The target is a Hahella protein annotated as "polyketide synthase modules and related protein", and the sequence used here may be just one domain of it.

Target sequence: MKLEKEYIVSFILDRASELTKTSREQLIGDTALASIGVDSLYAVLICGRLEDHFGIEIEPILMFEHRTANEVADALLKMAQPV

The starting binder, an 88-residue minibinder: SAEEDRKLRRRLRRLRRSLRRRIERGENPELVDRILRRFYERFARVPGISPDGEEAVADFLVDNEDALEAFFDELFDVIIDDLRRRAA

This is the structural model for those sequences.
């Protein structure tokens, strides 16, 4: 199911692995994204991939408010509530 | 691609807007400073700003809305150029 936390986390980690050229197997939902090389630009790029893939609008500052894919996914799930 | 570049520029403008909003409200000053410093450290090529004053750069950008806008506009070109160099 595309809106499950585990799917969102996996999507984020896949994109982070691609951008930083790190081994995907080394990444888990609680990995600090900055520690593997997700810098300010990569955070904005991942935000864009999330928007495009899930069809939602995401404020990019959200990527900086949270340190891990788990935290980002939790925030996105809260945002997915109807307005 | 040109479409991806436009989307990135739009996302950077939204980030700038969110930062400005927090500055005006006095919200999350440590977060705002951290974001500005991370961009400055990574991509800073702004003439006239002291390289040894990264905290001072963030304070300057926070206090000067026009300078903040100019910083993000220039930042886009630097980021795209850097990405192209990494891909080569």
């Amino acid at each position: 199911m595309k809106l499950e936390k585990e799917y969102i986390v996996s999507f984020i980690l896949d994109r982070a692995s691609e951008l930083t050229k790190t081994s995907r197997e080394q990444l888990i939902g609680d990995t600090a994204l900055a520690s593997i090389g997700v810098d300010s630009l990569y955070a904005v790029l991942i935000c864009g991939r999330l928007e495009d893939h899930f069809g939602i609008e995401i404020e990019p500052i959200l990527m900086f408010e949270h340190r891990t894919a788990n935290e980002v996914a939790d925030a996105l799930l809260k945002m997915a509530q109807p307005v | 691609s040109a479409e991806e570049d436009r989307k990135l520029r739009r996302r950077l403008r939204r980030l700038r807007r969110s930062l400005r909003r927090r500055i005006e409200r006095g919200e999350n000053p440590e977060l705002v400073d951290r974001i500005l410093r991370r961009f400055y450290e990574r991509f800073a090529r702004v003439p006239g700003i002291s390289p040894d004053g990264e905290e001072a750069v963030a304070d300057f950008l926070v206090d000067n809305e026009d300078a903040l806008e100019a910083f993000f506009d220039e930042l886009f070109d630097v980021i795209i150029d850097d990405l192209r160099r990494r891909a080569a």

The target's site is mostly helical. It includes nonpolar Leu41, Val44, Pro60, Ile61 and Phe64, and acidic Asp39, Glu51, Asp52, Glu57, Glu59 and Glu65. All structures and binding outcomes here come from computation, and none is measured. Each design changes the running best, initially the starting binder, which has no reliably predicted placement on the target.

Problem 1. True or false: Lys7→Gln with Leu15→Phe, both in binder helix 1, strengthens predicted binding.

Solution. False; predicted binding gets weaker, and the pair is dropped. One change removes a positive charge and the other enlarges a nonpolar side chain. Neither version docks reliably, so contacts cannot explain the result.

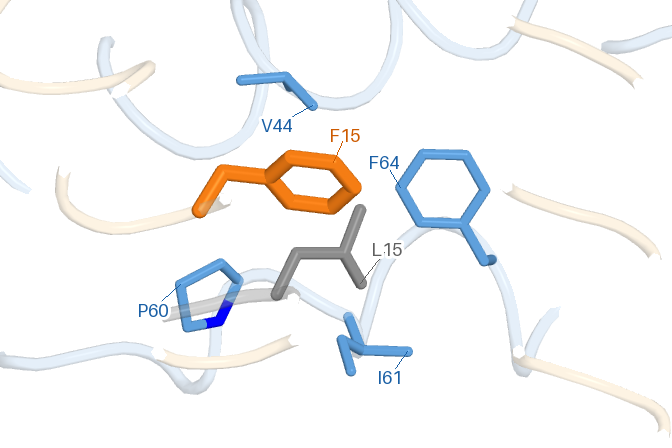
Leu15→Phe near target Val44, Pro60, Ile61 and Phe64, with the old side chain gray, the new one orange and target residues blue. Only one of the repeated predictions is pictured each time, with dashes for its possible hydrogen bonds; the text goes by what most predictions agree on, which may be fewer bonds.

Problem 2. Can the variant with Arg11→Gln in helix 1 and Phe39→Tyr in helix 2 out-bind the running best in the model?

Solution. No, it falls short and is set aside. Placement remains uncertain. Losing a positive charge may be unhelpful against an acidic site, but that cannot be separated from the effect of tyrosine's added hydroxyl.

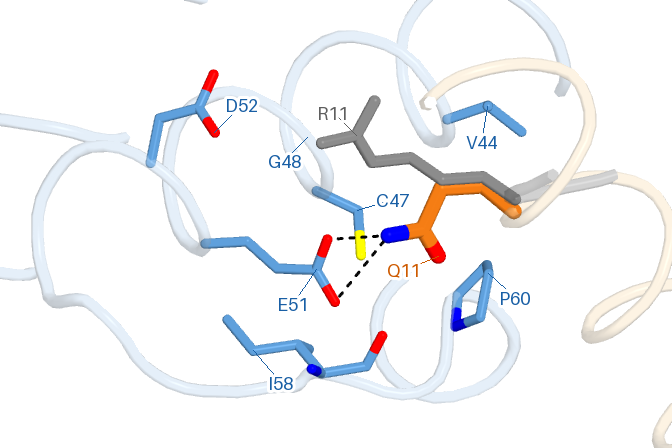
Arg11→Gln, with target Val44, Cys47, Gly48, Glu51, Asp52, Ile58 and Pro60.

Problem 3. With Leu15→Ser alone, would you expect a stronger or weaker binder?

Solution. Weaker, by prediction, so leucine stays. Serine is small and polar, offering little nonpolar surface to bury, though without a dependable pose no particular contact can be blamed.

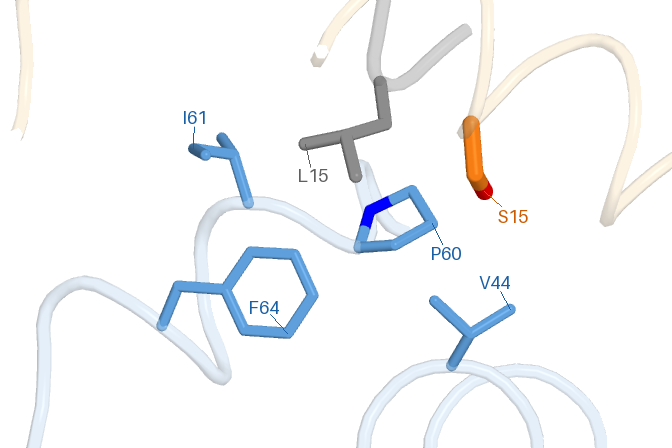
Leu15→Ser, with target Val44, Pro60, Ile61 and Phe64.

Problem 4. Is modelled complex formation favoured or disfavoured by Leu83→Arg in helix 4?

Solution. Favoured, and this design becomes the running best. The binder now takes a definite position, in which Arg83 only grazes target Leu45. So light a touch hardly explains the gain. Replacing a greasy side chain with a charged one may discourage competing arrangements, or suit the target's overall negative charge.

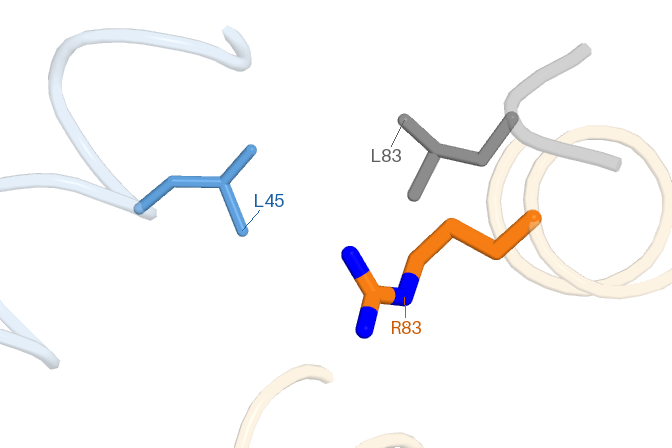
Leu83→Arg beside target Leu45, with the old binder laid onto the new pose.

Problem 5. Do Lys7→Asn and Phe39→Tyr make this binder stickier to the target in the prediction?

Solution. No, far less sticky, and both are discarded. In the running best, Lys7 forms a salt bridge with target Asp52, and Phe39 rests against target Ser40 and Phe64. The variant has no dependable pose. Neutral asparagine cannot keep the salt bridge, and tyrosine's hydroxyl may be costly to bury; either or both could be responsible.

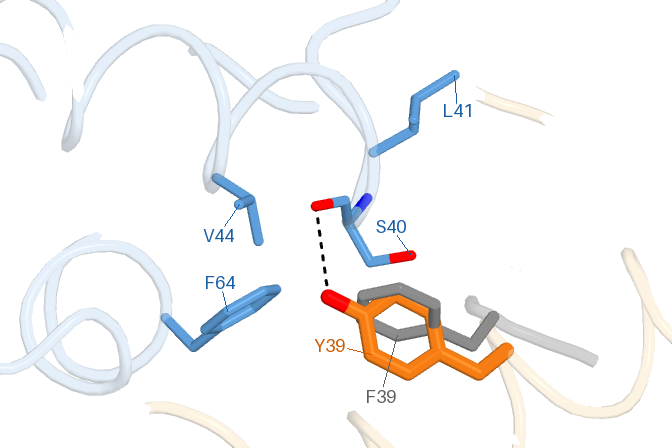
Phe39→Tyr, with target Ser40, Leu41, Val44 and Phe64.

Problem 6. True or false: Arg13→Asn in helix 1 with Glu54→Ala in helix 3 strengthens computed binding.

Solution. True, computed binding improves, and both carry forward. Neither position touches the target consistently, before or after. Elsewhere, binder Ser18 gains a hydrogen bond to target Glu59 and binder Arg38 meets target Phe64, while binder Leu8 leaves target Leu41. The effect seems indirect and cannot be assigned to either change.

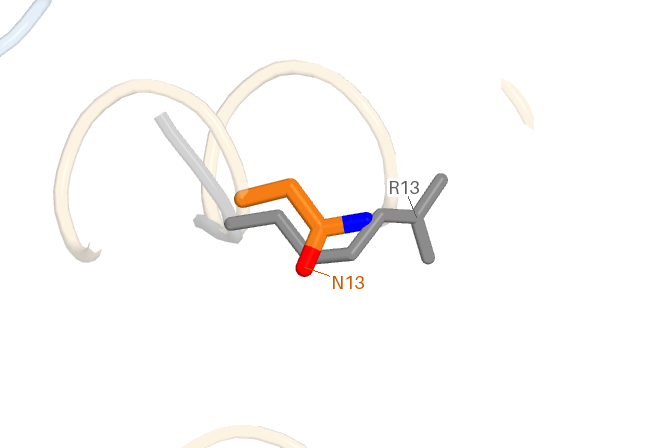
Arg13→Asn, with no target residue close enough to draw.

Problem 7. Can Leu15→Phe, made alone on this running best, out-bind it in the model?

Solution. No, it falls far short and is rejected. Leu15 nestles against target Pro60, Ile61 and Phe64, whereas with phenylalanine the binder loses its reliable placement. Together with the earlier serine result, this suggests a patch that suits a medium-sized aliphatic side chain: serine fills too little, and a rigid ring fits poorly.

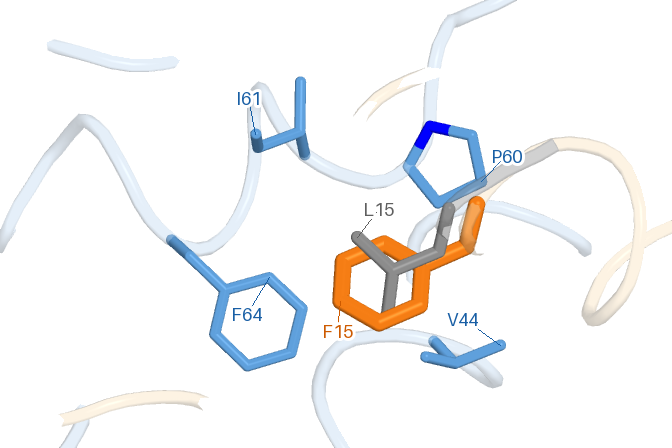
Leu15→Phe, with target Val44, Pro60, Ile61 and Phe64, the variant laid onto the earlier design's pose.

Problem 8. If Arg38→Gly is made in helix 2, would you call the result a stronger or weaker predicted binder?

Solution. Stronger, and it becomes the running best. Arg38 lies against target Phe64, whereas Gly38 merely brushes target Ser40. Binder Arg11 gains contact with target Cys47 and Pro60, and binder Phe39 with target Val44. The salt bridge from Arg11 to target Asp52 goes, as does binder Phe43's contact with target Leu41. Removing a long side chain plausibly lets the helices settle into a better fit.

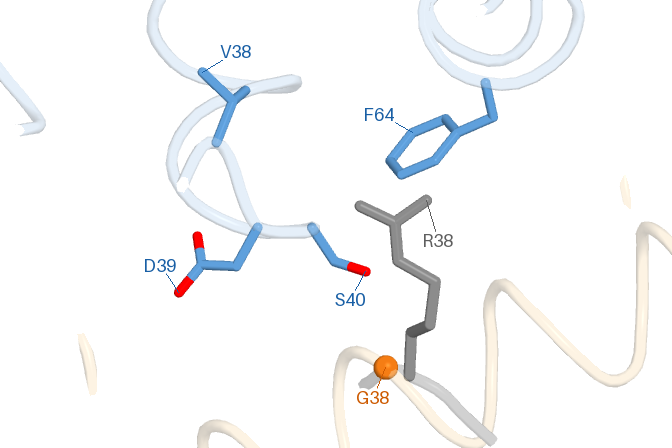
Arg38→Gly, with target Val38, Asp39, Ser40 and Phe64.

Problem 9. Is predicted complex formation favoured or disfavoured by Ser18→Trp in helix 1?

Solution. Strongly disfavoured, so serine stays. Both residues touch target Ile61, but tryptophan lacks serine's hydrogen bond to target Glu59. Binder Arg11 also leaves target Val44, Cys47 and Pro60. It regains its salt bridge to target Asp52, and binder Ile35 and Phe39 add contacts with target Ser40 and Leu41, respectively, without making up the loss. The large ring probably pushes helix 1 out of position.

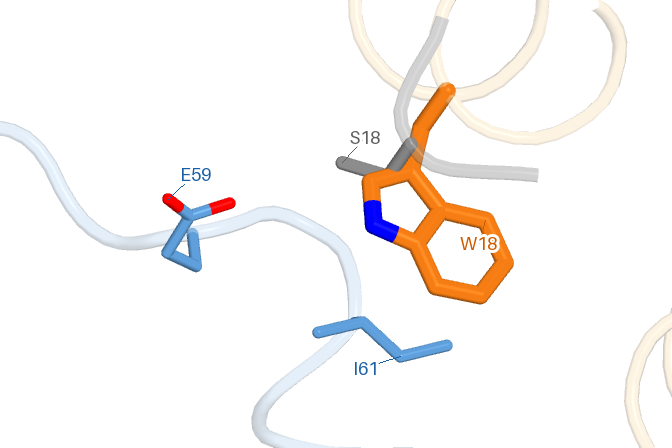
Ser18→Trp, with target Glu59 and Ile61.

Problem 10. Is Ile35→Phe in helix 2 expected to make this binder stickier?

Solution. No, it is predicted to be less sticky and is not kept. Ile35 contacts target Ile61 and Phe64. Phenylalanine keeps Phe64 but trades Ile61 for Ser40, which it touches and hydrogen-bonds through its backbone. Binder Arg11, Leu31 and Arg34 find new contacts, but Arg11 leaves target Val44 and Cys47, and binder Arg14 loses its salt bridge to target Glu57. The ring seems to shift the interface at helix 1's expense.

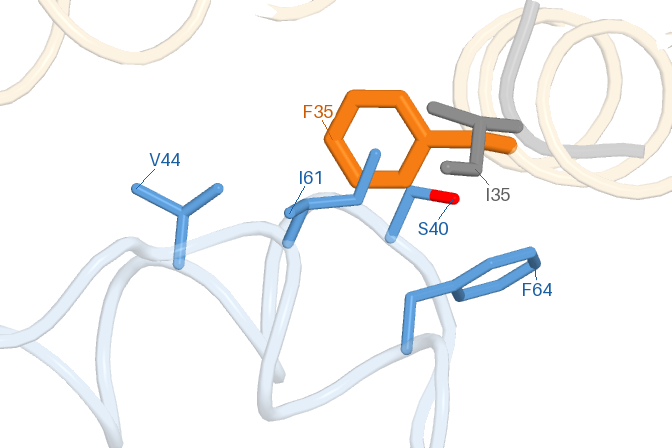
Ile35→Phe, with target Ser40, Val44, Ile61 and Phe64.

Problem 11. True or false: Ala56→Glu in helix 3 with Leu75→Val in helix 4 strengthens modelled binding.

Solution. True, modelled binding improves, and the pair joins the running best. Neither position has a lasting contact with the target in either design, and binder Arg11 actually loses its contact with target Val44. The contacts do not explain this gain; a subtle adjustment of the binder's own fold is one possibility.

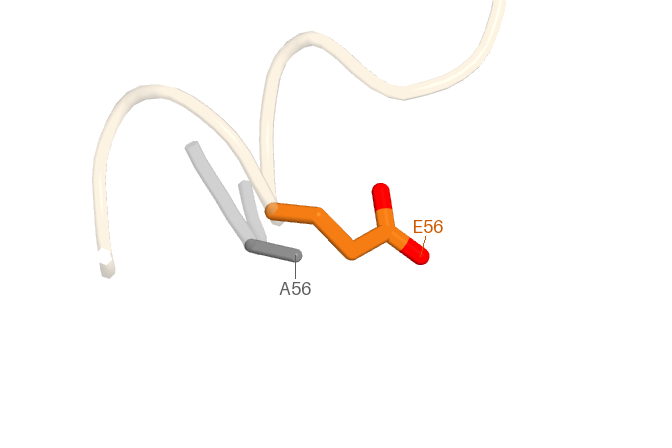
Ala56→Glu, with no target residue near enough to show.

Problem 12. Can the Asp63→Ala variant, changed in helix 3, out-bind the running best in the prediction?

Solution. No, it roughly ties, and Asp63 stays. Neither side chain engages the target consistently, which may be why removing this negative charge matters so little.

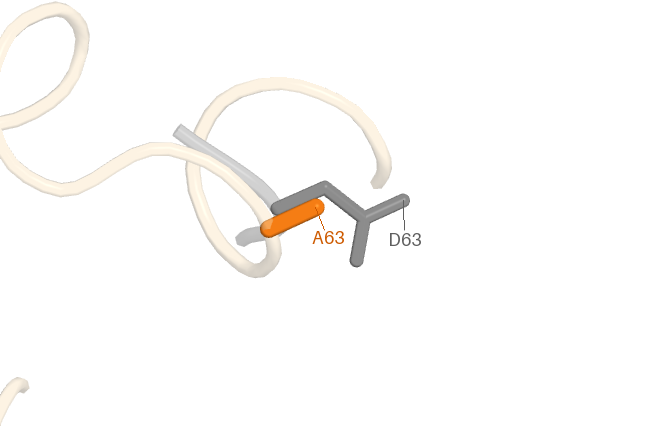
Asp63→Ala, with no target residue within drawing range.

Problem 13. With Arg16→His and Ser18→Trp, both in helix 1, would you expect a stronger or weaker binder?

Solution. Much weaker in the model, and neither is kept. Position 16 makes no regular target contact either way. Trp18 touches target Ile61 as serine does, but binder Leu15 loses Ile61, and binder Arg11 loses target Cys47 and Pro60. This resembles the disruption from tryptophan alone, though histidine may contribute.

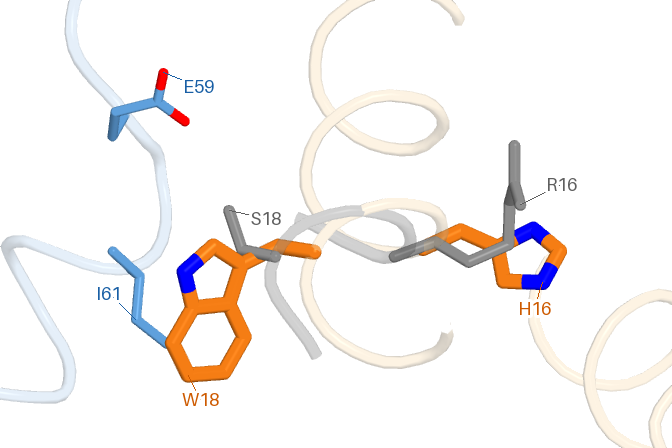
Ser18→Trp, from the design that also carries Arg16→His, with target Glu59 and Ile61.

Problem 14. Is computed complex formation favoured or disfavoured by Ser18→Trp with Arg34→Glu in helix 2?

Solution. Heavily disfavoured, so the running best stands. Arg34 skims target Ser40 and Phe64, while glutamate has no consistent contact. Trp18 still meets target Ile61, but binder Leu15 and Arg22 both lose it, and Arg22 loses its salt bridge to target Glu65. Binder Arg11 gains contact with target Glu51. Tryptophan appears to crowd out its neighbours, and the charge reversal may add a cost.

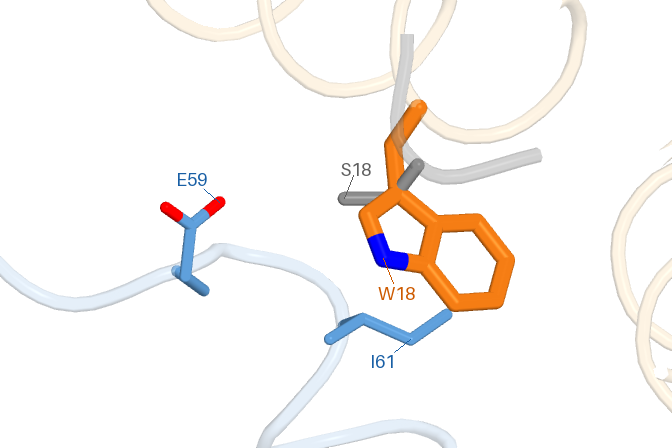
Ser18→Trp, with target Glu59 and Ile61.

Problem 15. Do Ser18→Trp and Arg86→Gln in helix 4 make the modelled binder stickier?

Solution. No, much less sticky, and both are dropped. Arg86 leans on target Leu19, whereas the shorter glutamine only brushes target Leu19 and Tyr42. Trp18 keeps target Ile61, but binder Leu15 again loses it, and binder Arg11 leaves target Cys47 and Pro60. Since tryptophan alone causes a large predicted loss, this says little about glutamine.

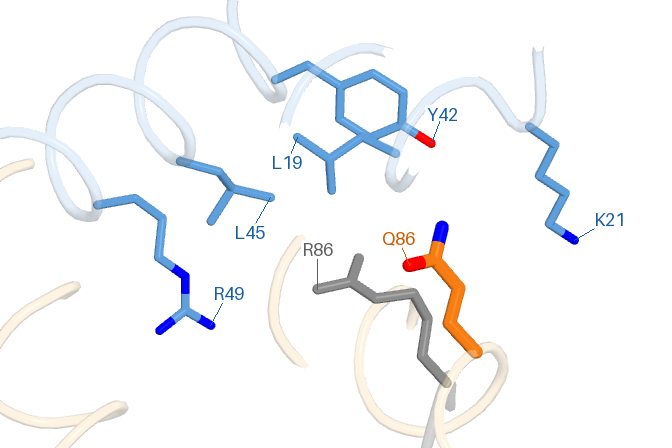
Arg86→Gln, with target Leu19, Lys21, Tyr42, Leu45 and Arg49.

Problem 16. True or false: Arg22→Ala in helix 1 with Arg37→Pro in helix 2 strengthens predicted binding.

Solution. False; predicted binding gets far weaker, and the pair is rejected. Arg22 lies along target Ile61 and forms a salt bridge with target Glu65, and alanine does neither. Position 37 stays clear of lasting target contact, but proline can distort a helix. Indeed, helix 2 shifts its contacts: Ile35 loses target Ile61 and Phe39 loses target Phe64, while Leu31 gains target Glu65. Both changes may do harm.

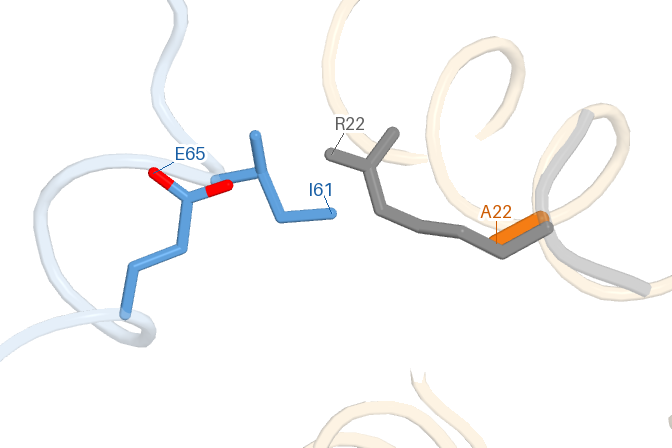
Arg22→Ala, with target Ile61 and Glu65.

The best design overall is the one from Problem 11, carrying Arg13→Asn, Arg38→Gly, Glu54→Ala, Ala56→Glu, Leu75→Val and Leu83→Arg. It is predicted to bind far better than the start, with a confidently modelled interface.

Final sequence: SAEEDRKLRRRLNRLRRSLRRRIERGENPELVDRILRGFYERFARVPGISPDGAEEVADFLVDNEDALEAFFDEVFDVIIDDRRRRAA

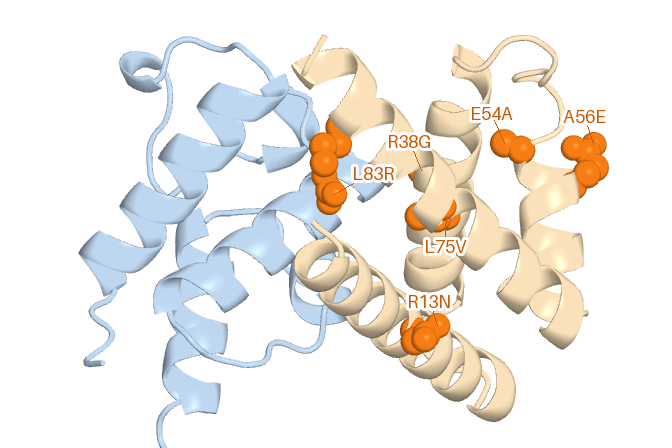
The final complex, target pale blue and binder pale orange, with side chains that differ from the start as orange spheres.

For this target, the predictions favour a nonpolar centre bordered by positive charge. Binder Leu15, Leu31 and Ile35 cover target Ile61 and Phe64, with Leu15 also reaching Pro60. Binder Phe39 spans target Ser40, Leu41, Val44 and Phe64, supported by binder Leu12 and Ile79.

Around that centre, long basic side chains meet the target's acids: binder Lys7 pairs with Asp52, Arg11 with Glu51, Arg14 with Glu51 and Glu57, Arg22 with Glu65, and Arg42 with Asp39. These roles rest mainly on the modelled contacts, since none of these residues is changed alone.

The predictions also favour aliphatic side chains at binder positions 15 and 35, serine over tryptophan at 18, glycine over arginine at 38, and arginine over leucine at 83. They argue against bulky rings at 15, 18 and 35, against serine at 15 and, less certainly, against removing the bordering positive charges, tyrosine at 39 or proline within helix 2.